# Mutating a nanobody against a bacteriocin immunity protein

The target is a bacteriocin immunity protein from Companilactobacillus.

Target sequence: MKYNQQQKMLKLLIEFQQNLLLNSNNETNQQIVELLNNGILKLSKEKCQGLAFDNLVHDLVQQISLKIANGNVSFNTETRKAWSTIVNMKKGPSDNSLAYTLLNLFHR

Starting nanobody, numbered sequentially rather than by an antibody scheme: EVQLLESGGGEVQPGGSLRLSCAASGFTFSDYFMSWYRQAPGKQREWVSTILDDGITAYAESVKGRFTISRDNAKNTLYLQMSSLRAEDTAVYYCAKYVIYTRGGRSRVKFYWGQGTLVTVKP

Computed backbone of the complex, before any changes:
Amino acid sequence: MKYNQQQKMLKLLIEFQQNLLLNSNNETNQQIVELLNNGILKLSKEKCQGLAFDNLVHDLVQQISLKIANGNVSFNTETRKAWSTIVNMKKGPSDNSLAYTLLNLFHR
Amino acid sequence: EVQLLESGGGEVQPGGSLRLSCAASGFTFSDYFMSWYRQAPGKQREWVSTILDDGITAYAESVKGRFTISRDNAKNTLYLQMSSLRAEDTAVYYCAKYVIYTRGGRSRVKFYWGQGTLVTVKP
Repeated sequence: MKYNQQQKMLKLLIEFQQNLLLNSNNETNQQIVELLNNGILKLSKEKCQGLAFDNLVHDLVQQISLKIANGNVSFNTETRKAWSTIVNMKKGPSDNSLAYTLLNLFHR
Repeated sequence: EVQLLESGGGEVQPGGSLRLSCAASGFTFSDYFMSWYRQAPGKQREWVSTILDDGITAYAESVKGRFTISRDNAKNTLYLQMSSLRAEDTAVYYCAKYVIYTRGGRSRVKFYWGQGTLVTVKP
């Protein structure tokens, strides 16, 4: 992932966290906020680039996807849009089919 | 005790500009992410912009390209430069910080808010 794409991803993660913070009375949402806070701190380090960056994003997205799958999340429209953008940007739709499927099932 | 005091709000014409300031005290300002939020009459409070402790910035889609967040760590002051203002930007603007802590094995979020400063964009 190029530096400009890495900066775009980092800003999307911040956007997702900030929208989620406004609805933080849900325990699973609070766990996701903590994962995001720790992840953003690591990803913002100047030496975190290239494969190290991509691996951290992959791990972070996977952990959040598991929280969504195993917990009762509460996402508003802006939070859902930010998450969908992050998932689509990481890789093609096939890489994220579980996260998409679970998010769609819980928003009916 | 954390204190945040916003200033710089007022009335402007569409297309106009304003600069908001937030004076912070009671914590090590340079160690924290700082944010602006806003609340229009009859609406829920919404995120506007965040600046990280290292200066990385992020913006809500509705304000990208029009608003610029900045900080002066020597003055413990957060700024929001607003330009190309529109009627839908009319709101009370709040300076905010938050902390995440664990209590009894559960993650908790605590917000600290300022009193807000009113921005009115005239029709």

All structures and binding effects described here are computed predictions, not measurements.

## Design 1: T to E at position 50

In the starting nanobody, our reference, T50 of CDR2 lies against target I14 and Q18 and hydrogen-bonds to the latter. With E here, is predicted binding increased, decreased or unchanged?

Result: Decreased, sharply. No reliable pose emerges, and the mutation is dropped. Burying a longer, charged side chain beside hydrophobic I14 is probably costly.

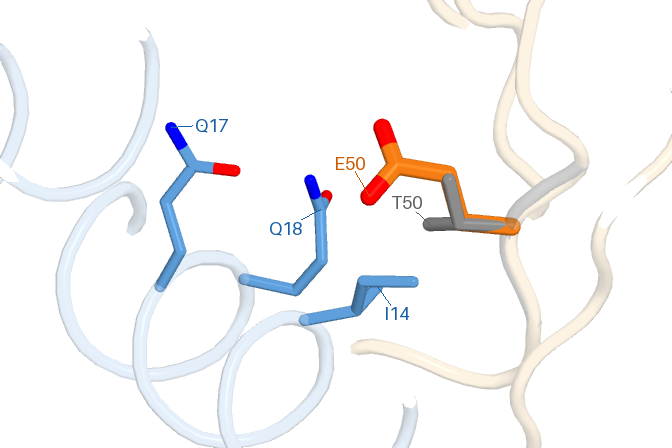
T to E at position 50, overlaid on the reference pose, with the old side chain gray, the new orange, and target I14, Q17 and Q18 blue. In every panel, a dashed line is a polar contact in that particular model; some don't hold up in repeat predictions, and the text doesn't count them.

## Design 2: L to W at position 52

Binder L52 rests on target I14 and I40. Does W weaken predicted binding?

Result: Yes, severely. The nanobody cannot be placed with confidence, so L52 stays. Tryptophan is also hydrophobic, but probably too bulky for this space.

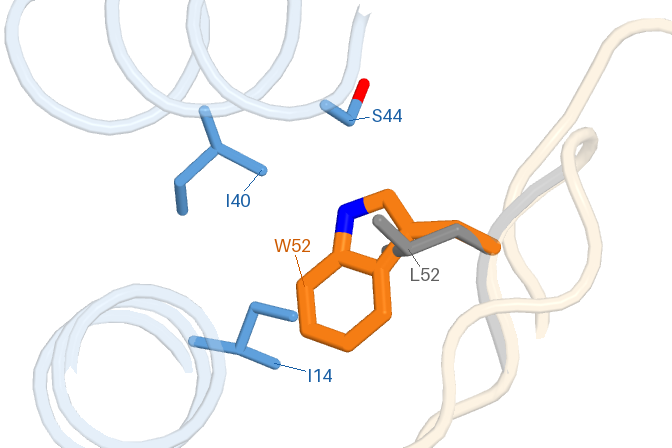
L to W at position 52, overlaid on the reference pose, with target I14, I40 and S44.

## Design 3: Y to F at position 59

Binder Y59 only grazes target E15. Is F predicted to be harmful or helpful?

Result: Neither, apparently. F59 is just as peripheral, suggesting that the hydroxyl contributes little. The reference stands.

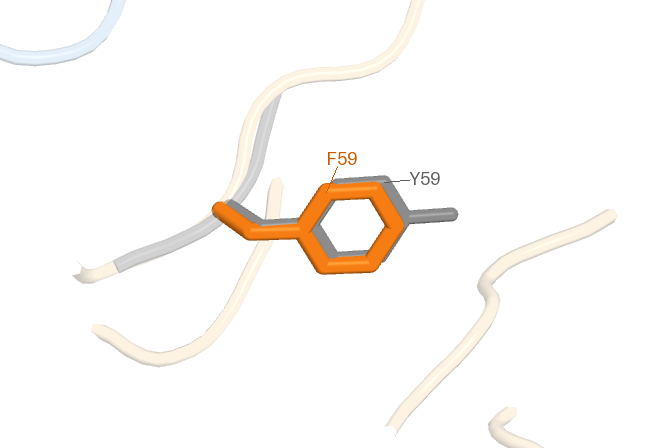
Y to F at position 59, with no target residue near enough to draw.

## Design 4: T to R at position 102

T102, in the binder's CDR3, hardly reaches target E34. Is predicted binding lower or higher with R?

Result: Higher. R102 forms a salt bridge with E34, and its reach and positive charge plausibly explain the gain. This design becomes the reference.

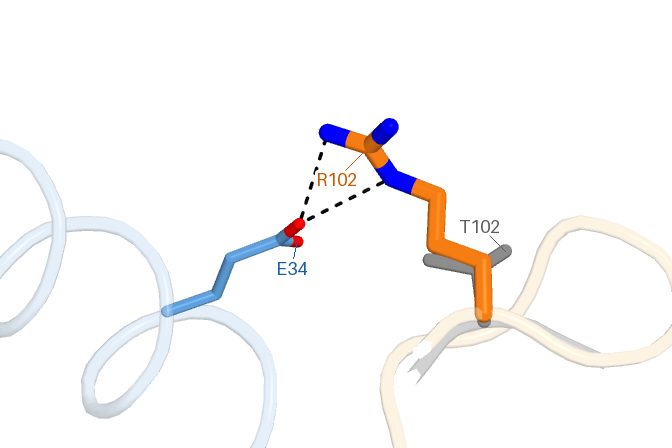
T to R at position 102, with target E34.

## Design 5: S to F at position 107

Binder S107 contacts target Q30 and E34, hydrogen-bonding to E34. How does predicted affinity respond to F?

Result: It holds steady. F107 leans on E34 without that bond, and the R102 salt bridge disappears. New contacts, including binder V109 against target S24, may compensate. S107 stays.

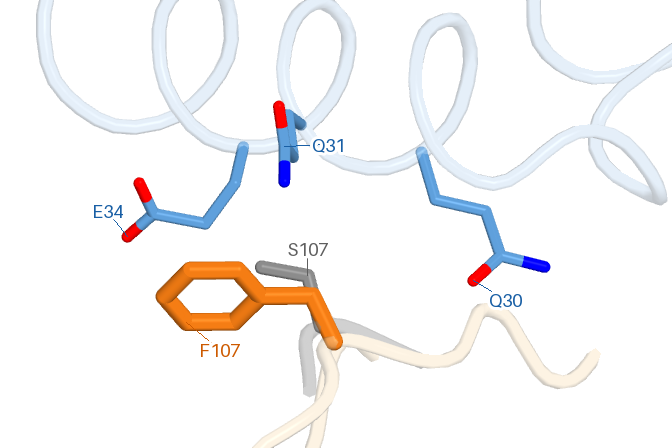
S to F at position 107, with target Q30, Q31 and E34.

## Design 6: Y to R at position 98

Binder Y98, in CDR3, hydrogen-bonds to target Q17 and Q18 and touches L21. Does R leave modelled binding increased, decreased or unchanged?

Result: Decreased, greatly. No dependable pose is found, and Y98 stays. A positive charge may be poorly accommodated among these uncharged neighbours.

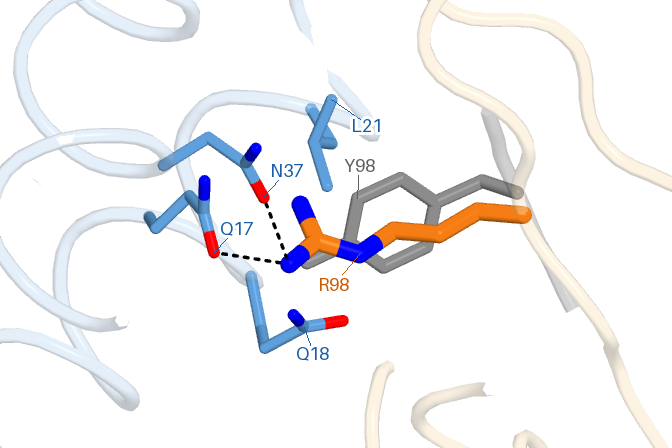
Y to R at position 98, with target Q17, Q18, L21 and N37.

## Design 7: Y to N at position 98

Asparagine removes the ring with which binder Y98 reaches target Q17, Q18 and L21. Does that weaken binding?

Result: No, predicted binding looks unaffected. N98 merely brushes Q18 and L21, so the tyrosine's hydrogen bonds seem dispensable. Arginine's problem was more likely its charge or shape. The reference stands.

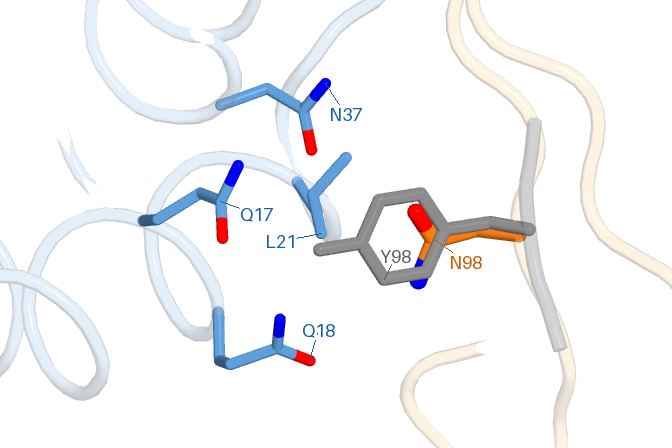
Y to N at position 98, with target Q17, Q18, L21 and N37.

## Design 8: T to Y at position 50, Y to L at 98, V to M at 109

Binder T50 touches target I14, Y98 bonds to target Q17 and Q18, and both Y98 and V109 meet target L21. Is mutating all three harmful or helpful?

Result: Very harmful, the prediction suggests. The design has no trustworthy pose and is discarded. Crowding by tyrosine at 50 is plausible, but no single mutation can be blamed.

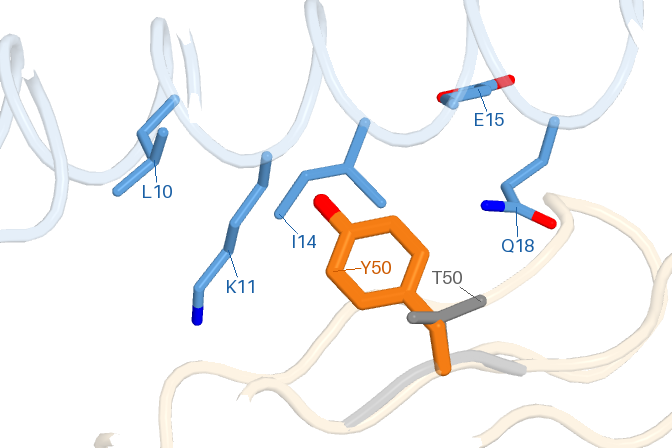
T to Y at position 50, overlaid on the reference pose, with target L10, K11, I14, E15 and Q18.

## Design 9: L to P at position 52, I to T at 100, R to I at 106

Binder L52 touches target I14 and I40, I100 covers target V33, E34 and N37, and R106 forms a salt bridge with target E27. Is predicted binding lower or higher after these mutations?

Result: Much lower. P52 keeps only I14, T100 scarcely meets its neighbours, and I106 touches E27 without pairing charges. These losses may add up, though their shares are unknown. None of the mutations is kept.

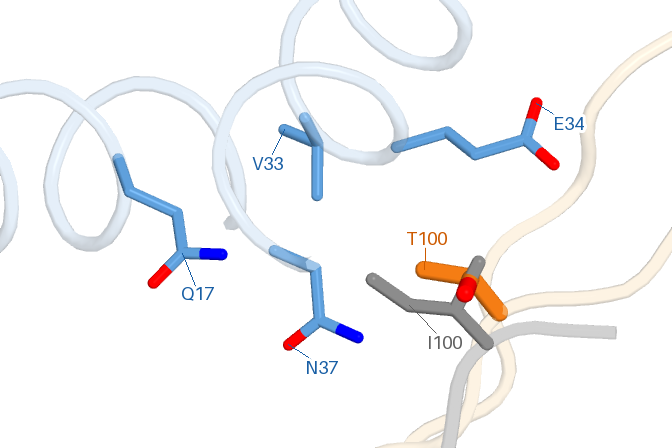
I to T at position 100, with target Q17, V33, E34 and N37.

## Design 10: S to I at position 107

Binder S107 sits against target Q30 and bonds to E34. What does isoleucine do to predicted affinity?

Result: It leaves it about level. I107 contacts target Q30, Q31 and E34, perhaps trading the hydrogen bond for broader packing. The reference stands.

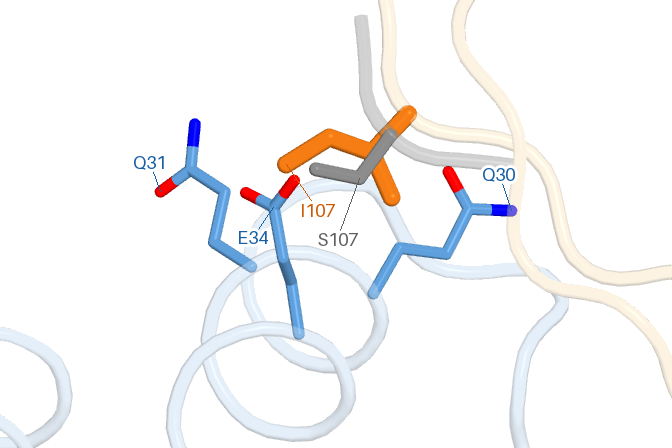
S to I at position 107, with target Q30, Q31 and E34.

## Design 11: L to G at position 52

Glycine removes the binder side chain resting on target I14 and I40. Is computed binding increased, decreased or unchanged?

Result: Essentially unchanged. G52 makes no lasting contact, but binder F33 and I56 now reach I14, possibly covering for it. This position seems to tolerate a gap better than extra bulk. L52 stays.

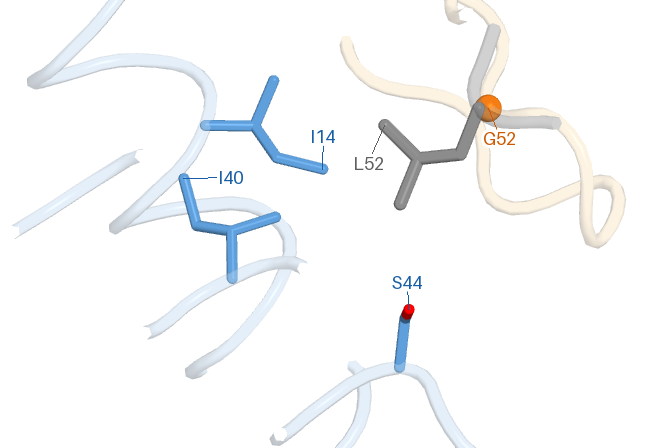
L to G at position 52, with target I14, I40 and S44.

## Design 12: S to Y at position 107

Binder S107, beside target Q30, offers a hydrogen bond to E34. Does the much larger tyrosine weaken binding?

Result: No, modelled binding looks unaffected. Y107 lies against E34, while that hydrogen bond and the R102 salt bridge vanish. As with phenylalanine, ring packing may offset the losses. S107 stays.

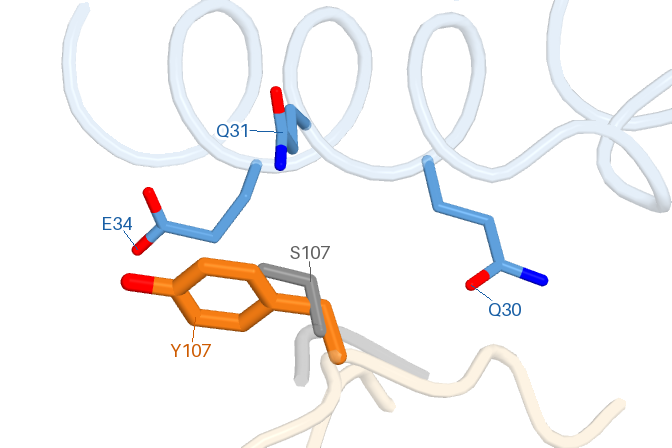
S to Y at position 107, with target Q30, Q31 and E34.

## Design 13: Y to W at position 98

Recall that binder Y98 bonds to target Q17 and Q18 and touches L21. Is W predicted to be harmful or helpful?

Result: Neither, apparently. W98 settles against Q18 and L21 without either bond. Since a large ring fits, charge becomes the likelier explanation for arginine's result. The reference stands.

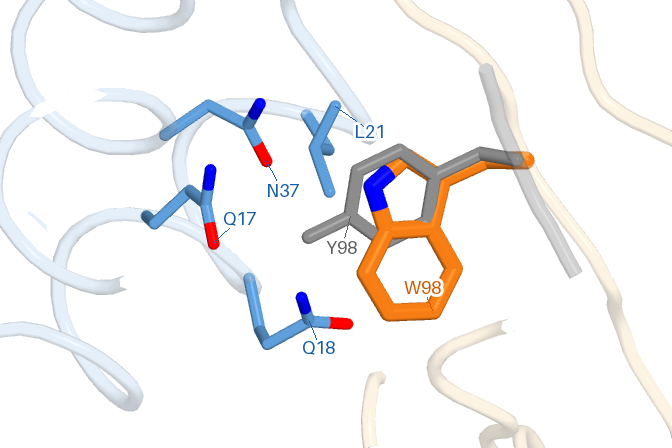
Y to W at position 98, with target Q17, Q18, L21 and N37.

## Design 14: F to W at position 33

F33, in the binder's CDR1, lies on target I40 and L41. Is predicted binding lower or higher with W?

Result: Higher. W33 keeps both contacts and adds target N37, while binder Y98 switches a hydrogen bond from target Q18 to N37. The larger ring probably covers this partly hydrophobic helix face better. W33 joins R102 in the reference.

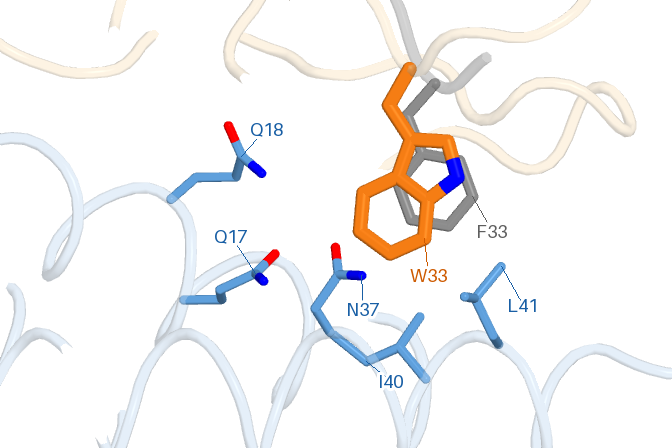
F to W at position 33, with target Q17, Q18, N37, I40 and L41.

## Design 15: S to G at position 35

Binder S35 hydrogen-bonds to target Q18. How does predicted affinity change with G?

Result: It holds steady. G35 loses the contact, but binder Y98 regains its bond to Q18, which may compensate. S35 stays.

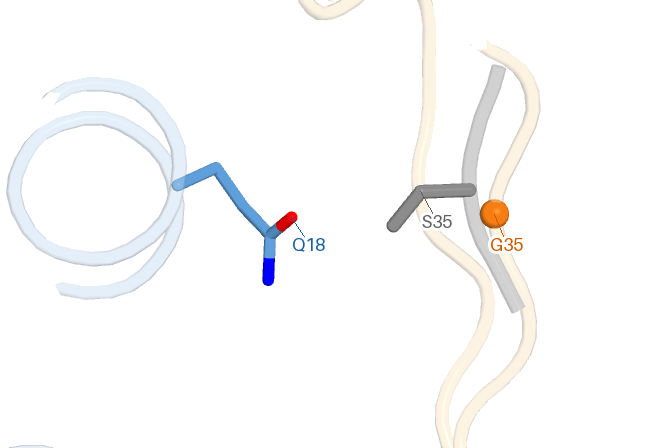
S to G at position 35, with target Q18.

## Design 16: D to G at position 54, Y to F at 98, I to V at 100

Binder D54 skims target S44, Y98 bonds to target Q17 and N37 and touches L21, and I100 covers target V33, E34 and N37. With all three mutated, is predicted binding increased, decreased or unchanged?

Result: Increased. G54 has no persistent contact, F98 rests on Q17 and L21, and V100 retains E34 and N37. Binder S107 also reaches target Q31, and the binder backbone at V109 hydrogen-bonds to target Q30. Smaller side chains may let CDR3 settle more snugly, but no mutation can be credited alone. All three enter the reference.

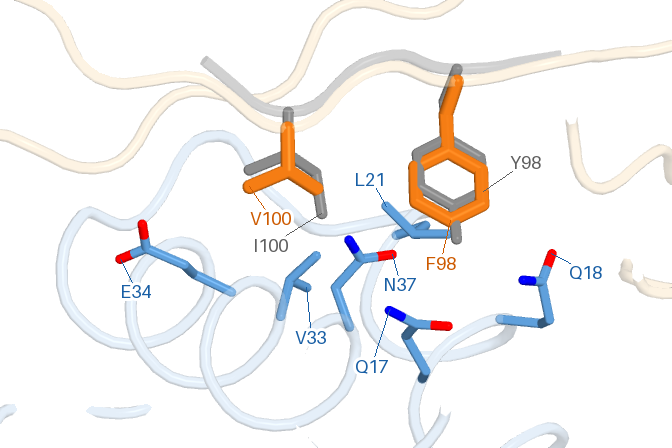
Y to F at position 98 and I to V at 100, with target Q17, Q18, L21, V33, E34 and N37.

## Design 17: S to Y at position 35, R to S at 108, F to I at 111

Binder S35 bonds to target Q18, R108 grazes target Q30, and F111 contacts target L21. Do these mutations weaken predicted binding?

Result: Yes, they do. Y35 and I111 both touch L21, and S108 remains marginal. Target Q18 loses its hydrogen bonds to binder positions 35 and 50, perhaps because Y35 crowds the site, although its effect is not isolated. The reference stands.

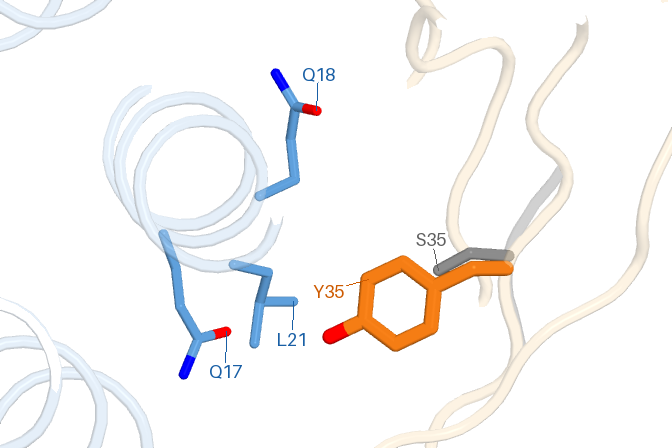
S to Y at position 35, with target Q17, Q18 and L21.

## What does this target want from a binder?

The best overall is design 16, predicted to bind far better than the starting nanobody. It carries F to W at position 33, D to G at 54, Y to F at 98, I to V at 100 and T to R at 102.

Final sequence: EVQLLESGGGEVQPGGSLRLSCAASGFTFSDYWMSWYRQAPGKQREWVSTILDGGITAYAESVKGRFTISRDNAKNTLYLQMSSLRAEDTAVYYCAKFVVYRRGGRSRVKFYWGQGTLVTVKP

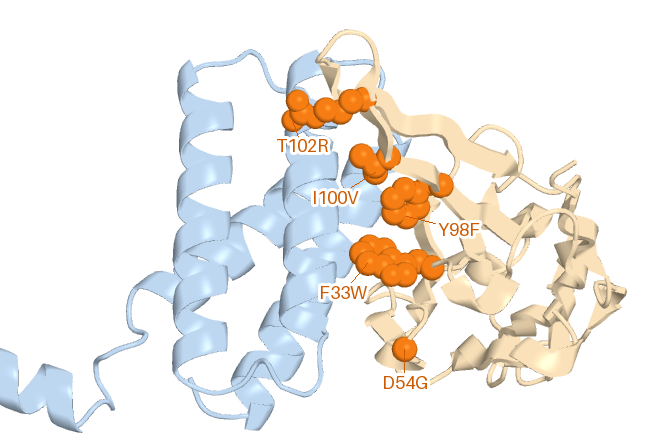
The final complex, with the target pale blue, the binder pale orange and the mutated side chains as orange spheres.

The predictions favor a broad aromatic at binder position 33, over target N37, I40 and L41, and a long, positive side chain at 102, near target E34. Only these gains trace to single mutations, and even the salt bridge can apparently be traded for other contacts.

Around target Q18, the modelled interface relies on small polar residues at binder positions 35 and 50, supported by framework Y37 and W47, although glycine is tolerated at 35. Hydrophobic binder residues F98, V109 and F111 cover target L21, and V100 supplies compact packing against target E34 and N37. Position 98 accepts uncharged side chains of varied size, while extra bulk at 107 brings no predicted gain.

The predictions argue against glutamate at 50, tryptophan at 52 and arginine at 98. Less directly, the combined mutations caution against tyrosine at 35 or 50, and against giving up packing at 52 and 100 together with the charge at 106.